The target is ribosomal silencing factor RsfS from Chloroflexota, or possibly one domain of it. The site is a patch of strands, helices and loops that mixes aromatic, aliphatic and acidic side chains.

Target sequence: MRLDTLELAHLLIETILDKKGSNITLLDIREQALFADYFLICEGENERQLLAMAESIRQDAKEKANLVGGPIEGDPSYGWVLIDFGDLIVHLFSPEKRRYYNLEELWGEAHTVLSMQ

The starting design is a 64-residue minibinder: NLELRIQREGLRKARKKLADVEARIAAAAGTDEVFVNGNKPFLRLLQRKRDPIRARVEELEAAQ

Modelled complex:
């Protein structure tokens, strides 16, 4: 059954939580950009966890939503990877890189749909 | 002619989408040298989104 983008985001939040991801923020960027509708942003503690989360996110989107995302972009050893699902972009950060790039500040006019620790 | 109006609106929308993503690419590419590795995944994502939009604009322009 097809999921809308918010339903996909909630599904992937469960995947992130299952992999012990944290500091999850969902931003509605539709008023700021035309290339996507939402950013889903979270943290993992290290390179291995970032990669494991990214792989699980792609797998769960395929298995549970019948949606094949784009390739995992970025370098987990650097602390920032992302996955493009079209209208939803998933950003996975190390804590240091999350604070450094601060996408929430950069996209500060975006509406925060959800924020959880 | 309704058909022509629809085609012109489609081209206008596609051009706006292309301009938006190209502006984002320029902003990401123009970041501090310190950020080069940190910006690469987002820059590559924007480039991947730009390519089909640009192709669509070219297709619509050729139909003019």
């Amino acid at each position: 059954m097809r999921l809308d983008t918010l339903e996909l985001a909630h599904l992937l939040i469960e995947t992130i939580l299952d992999k012990k991801g944290s500091n999850i923020t969902l931003l509605d960027i539709r008023e700021q950009a035309l290339f996507a509708d939402y950013f889903l942003i979270c943290e993992g503690e290290n390179e291995r966890q970032l990669l494991a989360m990214a792989e699980s996110i792609r797998q769960d989107a395929k298995e549970k939503a019948n949606l094949v995302g784009g390739p995992i972009e970025g370098d987990p050893s650097y602390g920032w990877v992302l996955i493009d699902f079209g209208d939803l972009i998933v950003h996975l950060f190390s804590p240091e890189k999350r604070r450094y790039y601060n996408l929430e500040e950069l996209w500060g006019e975006a509406h925060t749909v959800l924020s959880m620790q | 002619n309704l058909e022509l109006r629809i085609q012109r609106e489609g081209l206008r929308k596609a051009r706006k989408k292309l301009a938006d993503v190209e502006a984002r690419i320029a902003a990401a590419a123009g970041t501090d040298e310190v950020f080069v590795n940190g910006n690469k995944p987002f820059l590559r994502l924007l480039q991947r989104k730009r390519d089909p939009i640009r192709a669509r604009v070219e297709e619509l322009e050729a139909a003019q």

Every structure and outcome here is computed, with effects on binding inferred from models of the complex and never measured. Each mutant is compared with the parent, meaning the best design so far, and all changes are in the binder.

Do L46W and R48W together favour or disfavour predicted binding?

Result: They disfavour it. In the parent's second helix, Leu46 rests against target Phe35, while Arg48 touches target Pro71 and forms a salt bridge with Glu73. The mutant has no reliable placement on the target. Added bulk or the lost charge could be responsible, and the pair cannot tell us which.

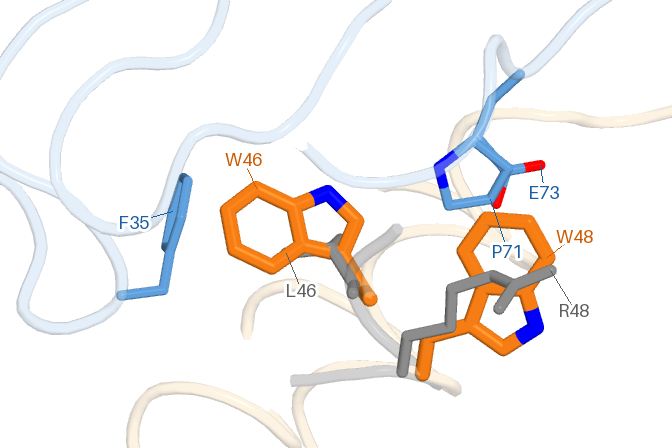
R48W and L46W laid onto the parent's pose near target Phe35, Pro71 and Glu73, with old side chains gray, new ones orange and target residues blue. Dashes in these pictures mark polar contacts in a single prediction; the text counts only contacts that most of the models share.

Is the mutant with F42V and R44Y predicted to bind more strongly or more weakly than the parent?

Result: More weakly. Binder Phe42 sits among target Phe35, Phe39, Trp80, Leu82 and His91, whereas Arg44 only grazes Glu73. No dependable model of the complex emerges. Losing the well-surrounded ring is the likelier cause, though this pair does not isolate it.

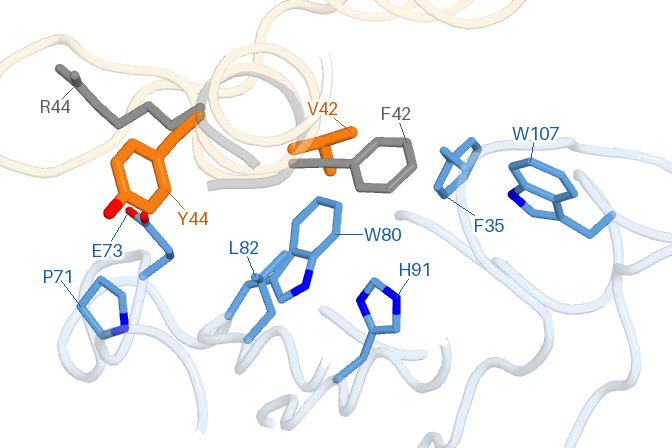
F42V and R44Y laid onto the parent's pose, with target Phe35, Glu73, Trp80, Leu82 and His91.

Does F42V alone undermine the parent's predicted binding?

Result: Yes, it undermines it. The binder again finds no convincing position, so this change suffices to do harm. Valine is hydrophobic, but probably too short to fill the largely aromatic pocket that holds binder Phe42.

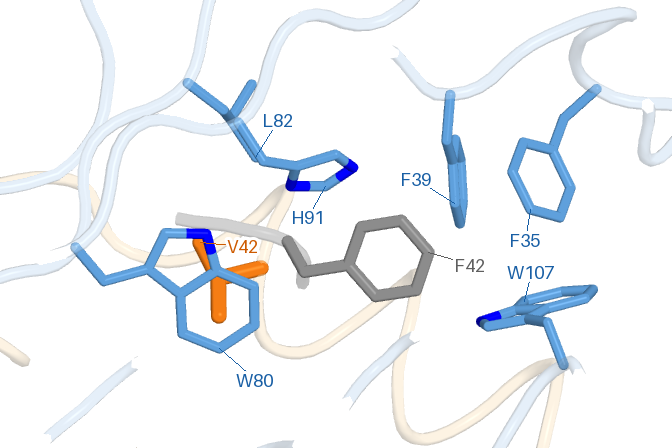
F42V among target Phe35, Phe39, Trp80, Leu82, His91 and Trp107.

Suppose R24Q and R48G are introduced. What happens to predicted binding?

Result: It decreases. Arg24, in the binder's first helix, hydrogen-bonds to the backbone of target Gln32 and lies against Phe35 and Trp107. Binder Arg48 supplies the salt bridge to Glu73, and glycine there may also loosen the helix. The mutant's placement is uncertain, and the blame cannot be divided.

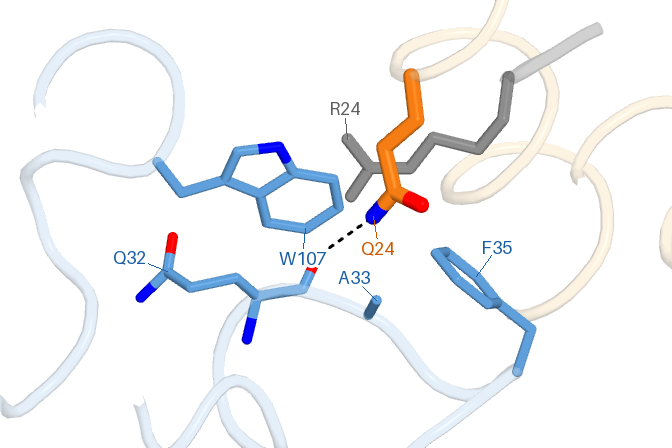
R24Q near target Gln32, Ala33, Phe35 and Trp107.

Comment on whether D20E with R44Q favours or disfavours binding in the model.

Result: It does neither, leaving the design about level. Binder Asp20 touches target Leu34 and hydrogen-bonds to its backbone; the longer Glu20 merely brushes Gln32 and Leu34. Binder Gln44 loses the arginine's faint contact with Glu73.

Elsewhere, binder Lys17 replaces Lys16 against target Leu34, Asn39 reaches target Trp80, and Arg48 pairs with target Asp84, while Arg24 lets go of target Gln32 and Phe35. Gains and losses seem to cancel, and the parent is kept.

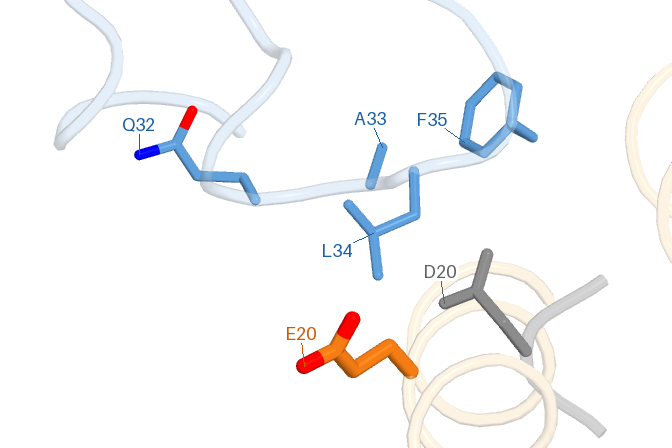
D20E beside target Gln32, Ala33, Leu34 and Phe35.

Is the mutant with L46I and K49Y a stronger or weaker predicted binder?

Result: Weaker. Binder Leu46 and Lys49 both touch target Phe35, and the lysine also pairs with Asp84 and hydrogen-bonds to the backbones of Phe35 and Gly86. The mutant cannot be placed with confidence. Tyrosine lacks the charge for that network, although isoleucine's different branching may also contribute.

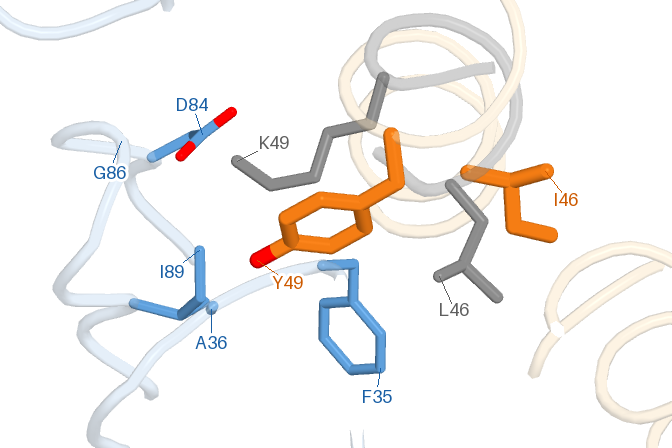
K49Y and L46I laid onto the parent's pose, with target Phe35, Asp84, Gly86 and Ile89.

Do F35W and L45K undermine what the parent does well in the model?

Result: Yes, they do. The binder's own Phe35 leans on target Tyr101, and its Leu45 nestles against target Leu82, Asp84 and Ile89. No trustworthy arrangement is found for the mutant. Burying a charge beside aliphatic side chains is plausibly costly, even with an aspartate nearby, but the larger ring at 35 could matter too.

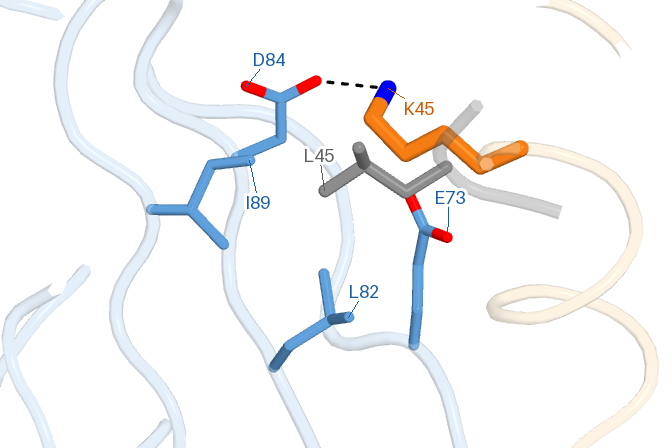
L45K near target Glu73, Leu82, Asp84 and Ile89.

What happens to predicted binding if L45H is introduced?

Result: It decreases, and the model again fails to settle on a placement. Histidine sets a flat, polar ring where leucine meets target Leu82 and Ile89. Together with the lysine mutant, this suggests that binder position 45 needs a nonpolar side chain.

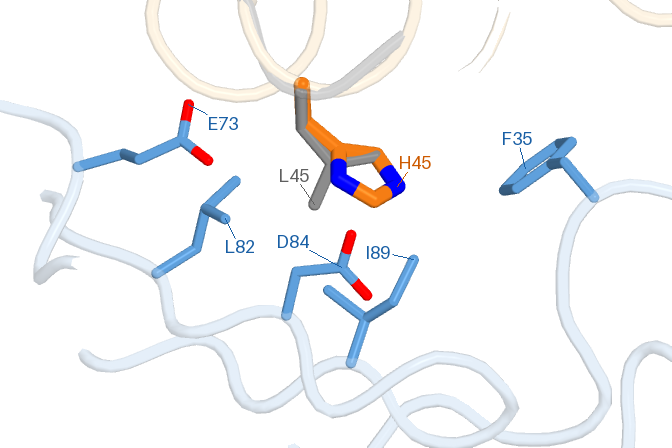
L45H with target Phe35, Glu73, Leu82, Asp84 and Ile89.

Do N39W and F42Y favour or disfavour computed binding?

Result: They favour it, and this mutant becomes the parent. Binder Asn39 hardly reaches target Trp80 and Tyr101, but Trp39 lies against both and extends to Leu106. Binder Tyr42 keeps a ring among target Phe39, Trp80 and His91, trades contact with Phe35 and Leu82 for Leu103, and hydrogen-bonds to Trp107. Broader hydrophobic cover and the added hydroxyl may both help.

The contacts shift elsewhere too. Binder Lys17 takes over target Leu34 from Lys16 and Asp20, Arg24 bonds to the backbone of target Leu106, and Arg48 gains a salt bridge to target Asp84.

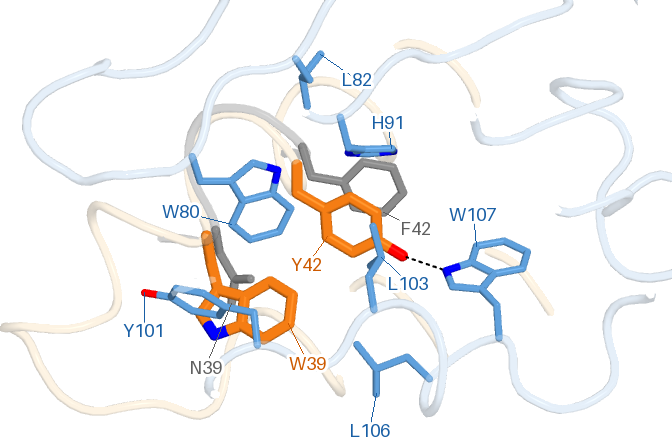
F42Y and N39W among target Trp80, His91, Tyr101, Leu103, Leu106 and Trp107.

Is the R24H mutant expected to bind more strongly or more weakly than this parent?

Result: More strongly, so His24 is carried forward. Binder Arg24 has a salt bridge to target Glu109, a hydrogen bond to the Leu106 backbone and contact with Trp107. Histidine gives up those polar links and rests against Leu106 and Trp107, where a compact ring may fit better.

Binder Arg5 also gains contact with target Leu34, a hydrogen bond to its backbone and a salt bridge to Asp37, so the benefit may be partly indirect.

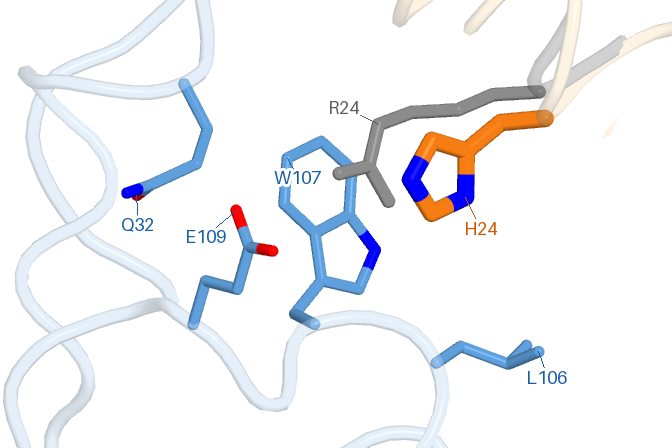
R24H near target Gln32, Leu106, Trp107 and Glu109.

Do Q7W and D20E undermine the parent's modelled binding?

Result: No, they build on it by a wide margin, and both are kept. In the first helix, Gln7 has no lasting contact, whereas Trp7 covers the hydrophobic target Leu34. Binder Asp20 only skims target Gln32, while Glu20 reaches Leu106.

Binder Arg5 loses its new contacts, but Lys13 touches target Gln32 and bonds to the Glu31 backbone, and Lys17 bonds to the Leu106 backbone. Neither change can take sole credit. D20E brought no gain alongside R44Q, so its value probably depends on its surroundings.

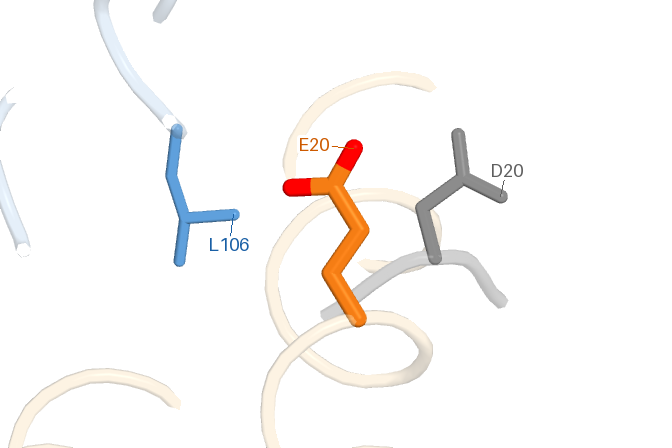
D20E beside target Leu106, with the old binder laid onto the new pose.

Now introduce K49T. What happens to predicted binding?

Result: It falls sharply. Binder Lys49 runs along target Phe35 and reaches both Asp84 and the Gly86 backbone. With threonine, the complex has no credible arrangement. Length and positive charge both seem important, a combination that tyrosine also lacks.

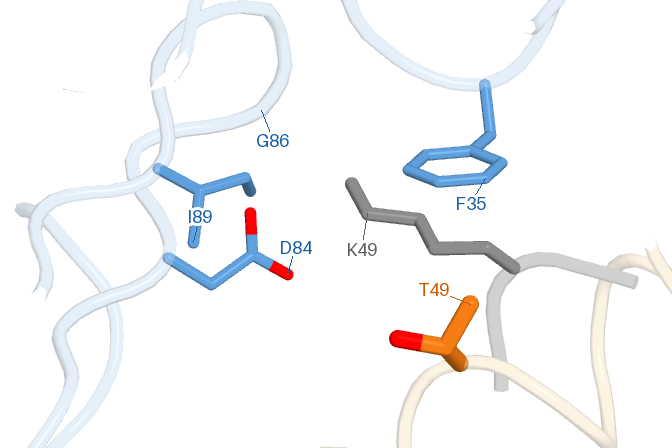
K49T laid onto the parent's pose, with target Phe35, Asp84, Gly86 and Ile89.

Comment on whether D32E with F35S favours or disfavours predicted binding.

Result: It strongly disfavours it. Asp32, in the binder's loop, hydrogen-bonds to target Tyr100, and Glu32 holds no contact. Binder Phe35 lies against target Tyr100 and Tyr101, with a backbone hydrogen bond to Tyr100; Ser35 just grazes Tyr78.

Binder Trp7 and Lys13 also lose their contacts, while Val21 meets target Phe35 and His24 meets Trp107. Releasing the tyrosines seems to shift the whole binder, though either change could be the cause.

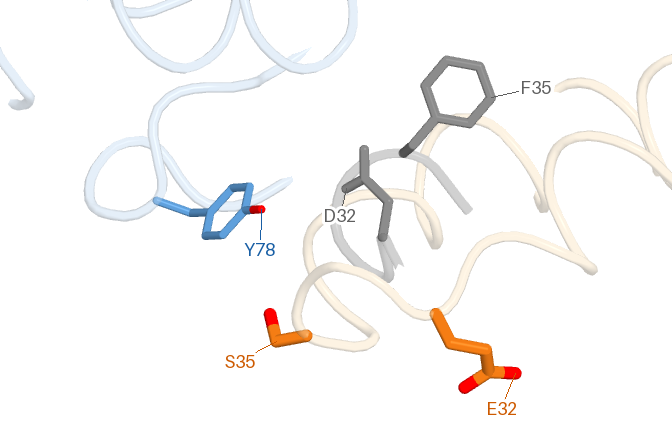
F35S and D32E near target Tyr78, with the old binder laid onto the new pose.

Is the mutant with L46V and R48Q a stronger or weaker binder in the model?

Result: Much weaker. Binder Val46 still touches target Phe35, but Gln48 loses the arginine's salt bridges to Glu73 and Asp84. The missing charge is the likelier explanation, consistent with the tryptophan and glycine mutants at 48, although each of these includes another change.

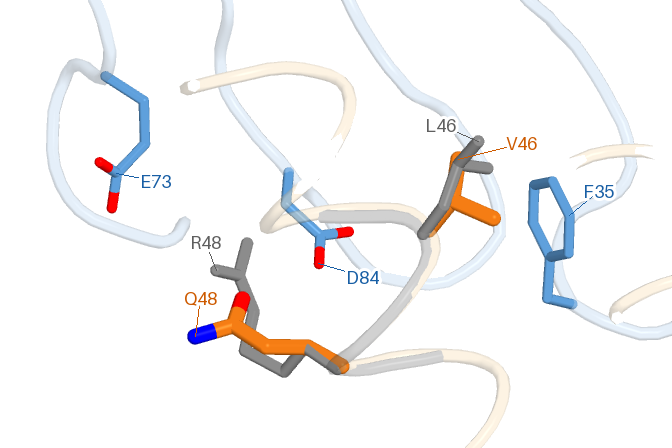
R48Q and L46V with target Phe35, Glu73 and Asp84.

Do V21M and P41G undermine the parent's predicted binding?

Result: Yes, severely. Binder Met21 makes fuller contact with target Leu106 than valine does, but Gly41 loses the proline's fit against target Glu73 and Gly74. Losing that ring and its rigidity may outweigh the gain, though methionine could itself be unfavourable.

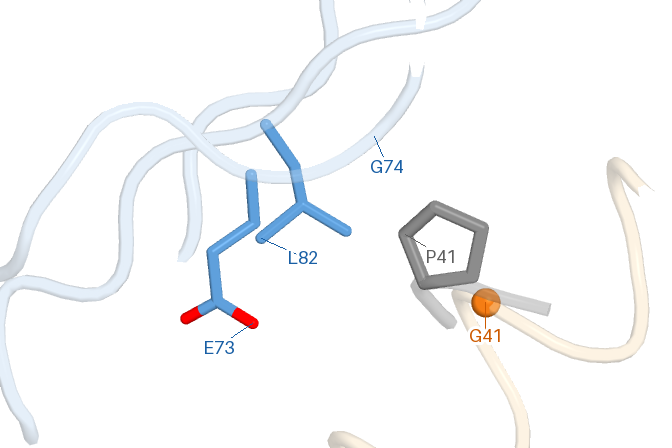
P41G near target Glu73, Gly74 and Leu82.

With L46K and I53T introduced, what happens to expected binding?

Result: It drops steeply. Binder Leu46 and Ile53 cover target Phe35 and Leu34, respectively, and the mutant has no well-defined position. Both changes bring polar groups to a greasy loop, which plausibly explains the loss without singling out either.

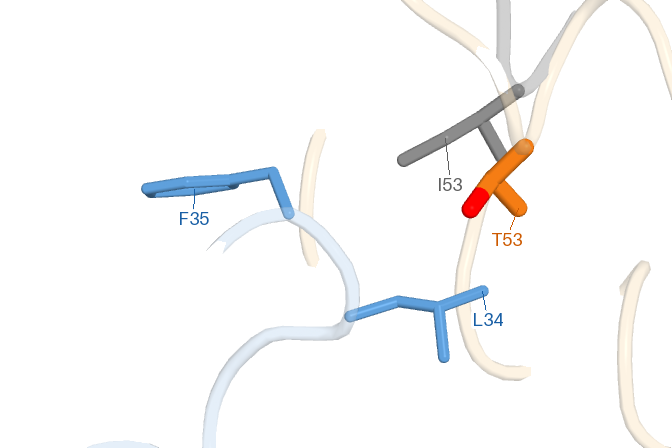
I53T laid onto the parent's pose beside target Leu34 and Phe35.

Does W39L favour or disfavour modelled binding?

Result: It disfavours it heavily. Binder Leu39 still meets target Trp80 and Tyr101 but falls short of Leu103 and Leu106, which Trp39 reaches in this parent. Binder Val34 also leaves target Tyr78, and binder Phe35 loses its backbone bond to Tyr100. The indole's breadth appears to matter beyond hydrophobicity alone.

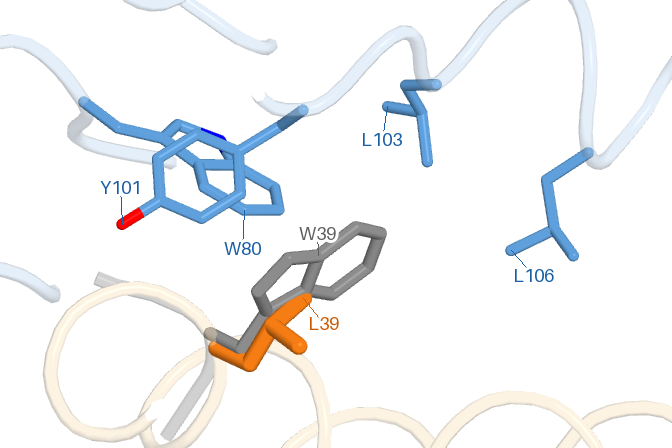
W39L among target Trp80, Tyr101, Leu103 and Leu106.

Is the E20A mutant predicted to be stronger or weaker than the parent?

Result: Far weaker. Alanine loses the contact that binder Glu20 makes with target Leu106. Hydrogen bonds also vanish from binder Lys13 to target Glu31, and from binder Asp32 and Phe35 to target Tyr100. Glutamate's reach may steady this pose, but the contacts do not show why the effect spreads so far.

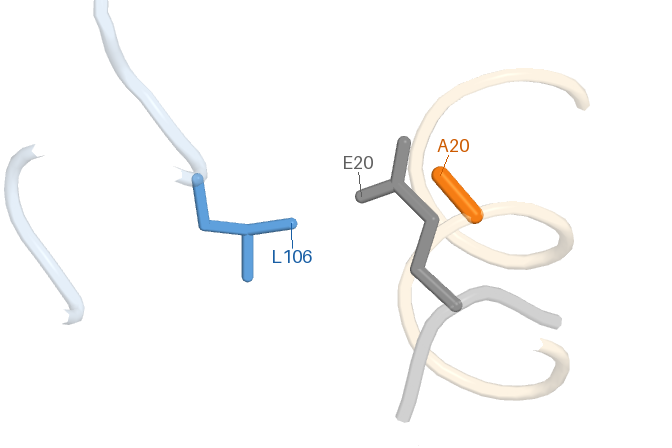
E20A beside target Leu106.

The best design overall carries Q7W, D20E, R24H, N39W and F42Y. It is predicted to bind far better than the start, with a confidently modelled interface.

Final sequence: NLELRIWREGLRKARKKLAEVEAHIAAAAGTDEVFVNGWKPYLRLLQRKRDPIRARVEELEAAQ

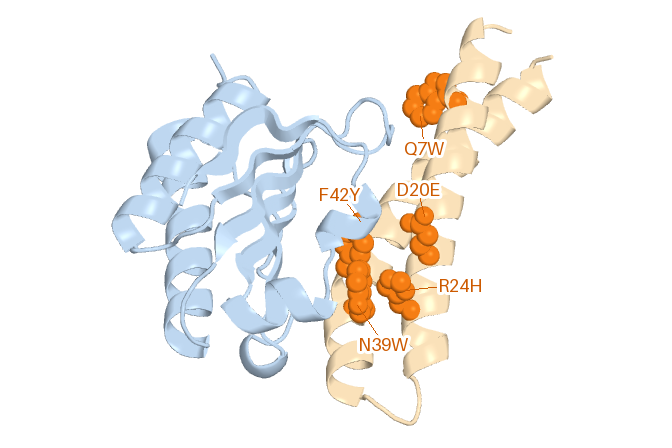
The final complex, with the target pale blue, the binder pale orange and side chains that differ from the start as orange spheres.

The predictions favour a second helix with large aromatics at its centre: tryptophan at binder position 39 spanning target Trp80, Tyr101, Leu103 and Leu106, and tyrosine at 42 filling the adjoining pocket and bonding to Trp107. Beside them, they favour leucine at 45 against target Leu82 and Ile89, and a long positive side chain at 49 for Asp84.

Evidence from paired changes supports keeping binder Arg48 for target Glu73 and Asp84, Asp32 and Phe35 for target Tyr100 and Tyr101, and Pro41 against target Gly74. It also supports hydrophobic cover for target Leu34 and Phe35 from binder Trp7, Leu46 and Ile53. On the first helix, the models prefer Glu20 and His24 against target Leu106.

The predictions argue against shrinking binder positions 20, 39 or 42, placing polar groups on the hydrophobic patches, and removing the positive charges that face the target's acids.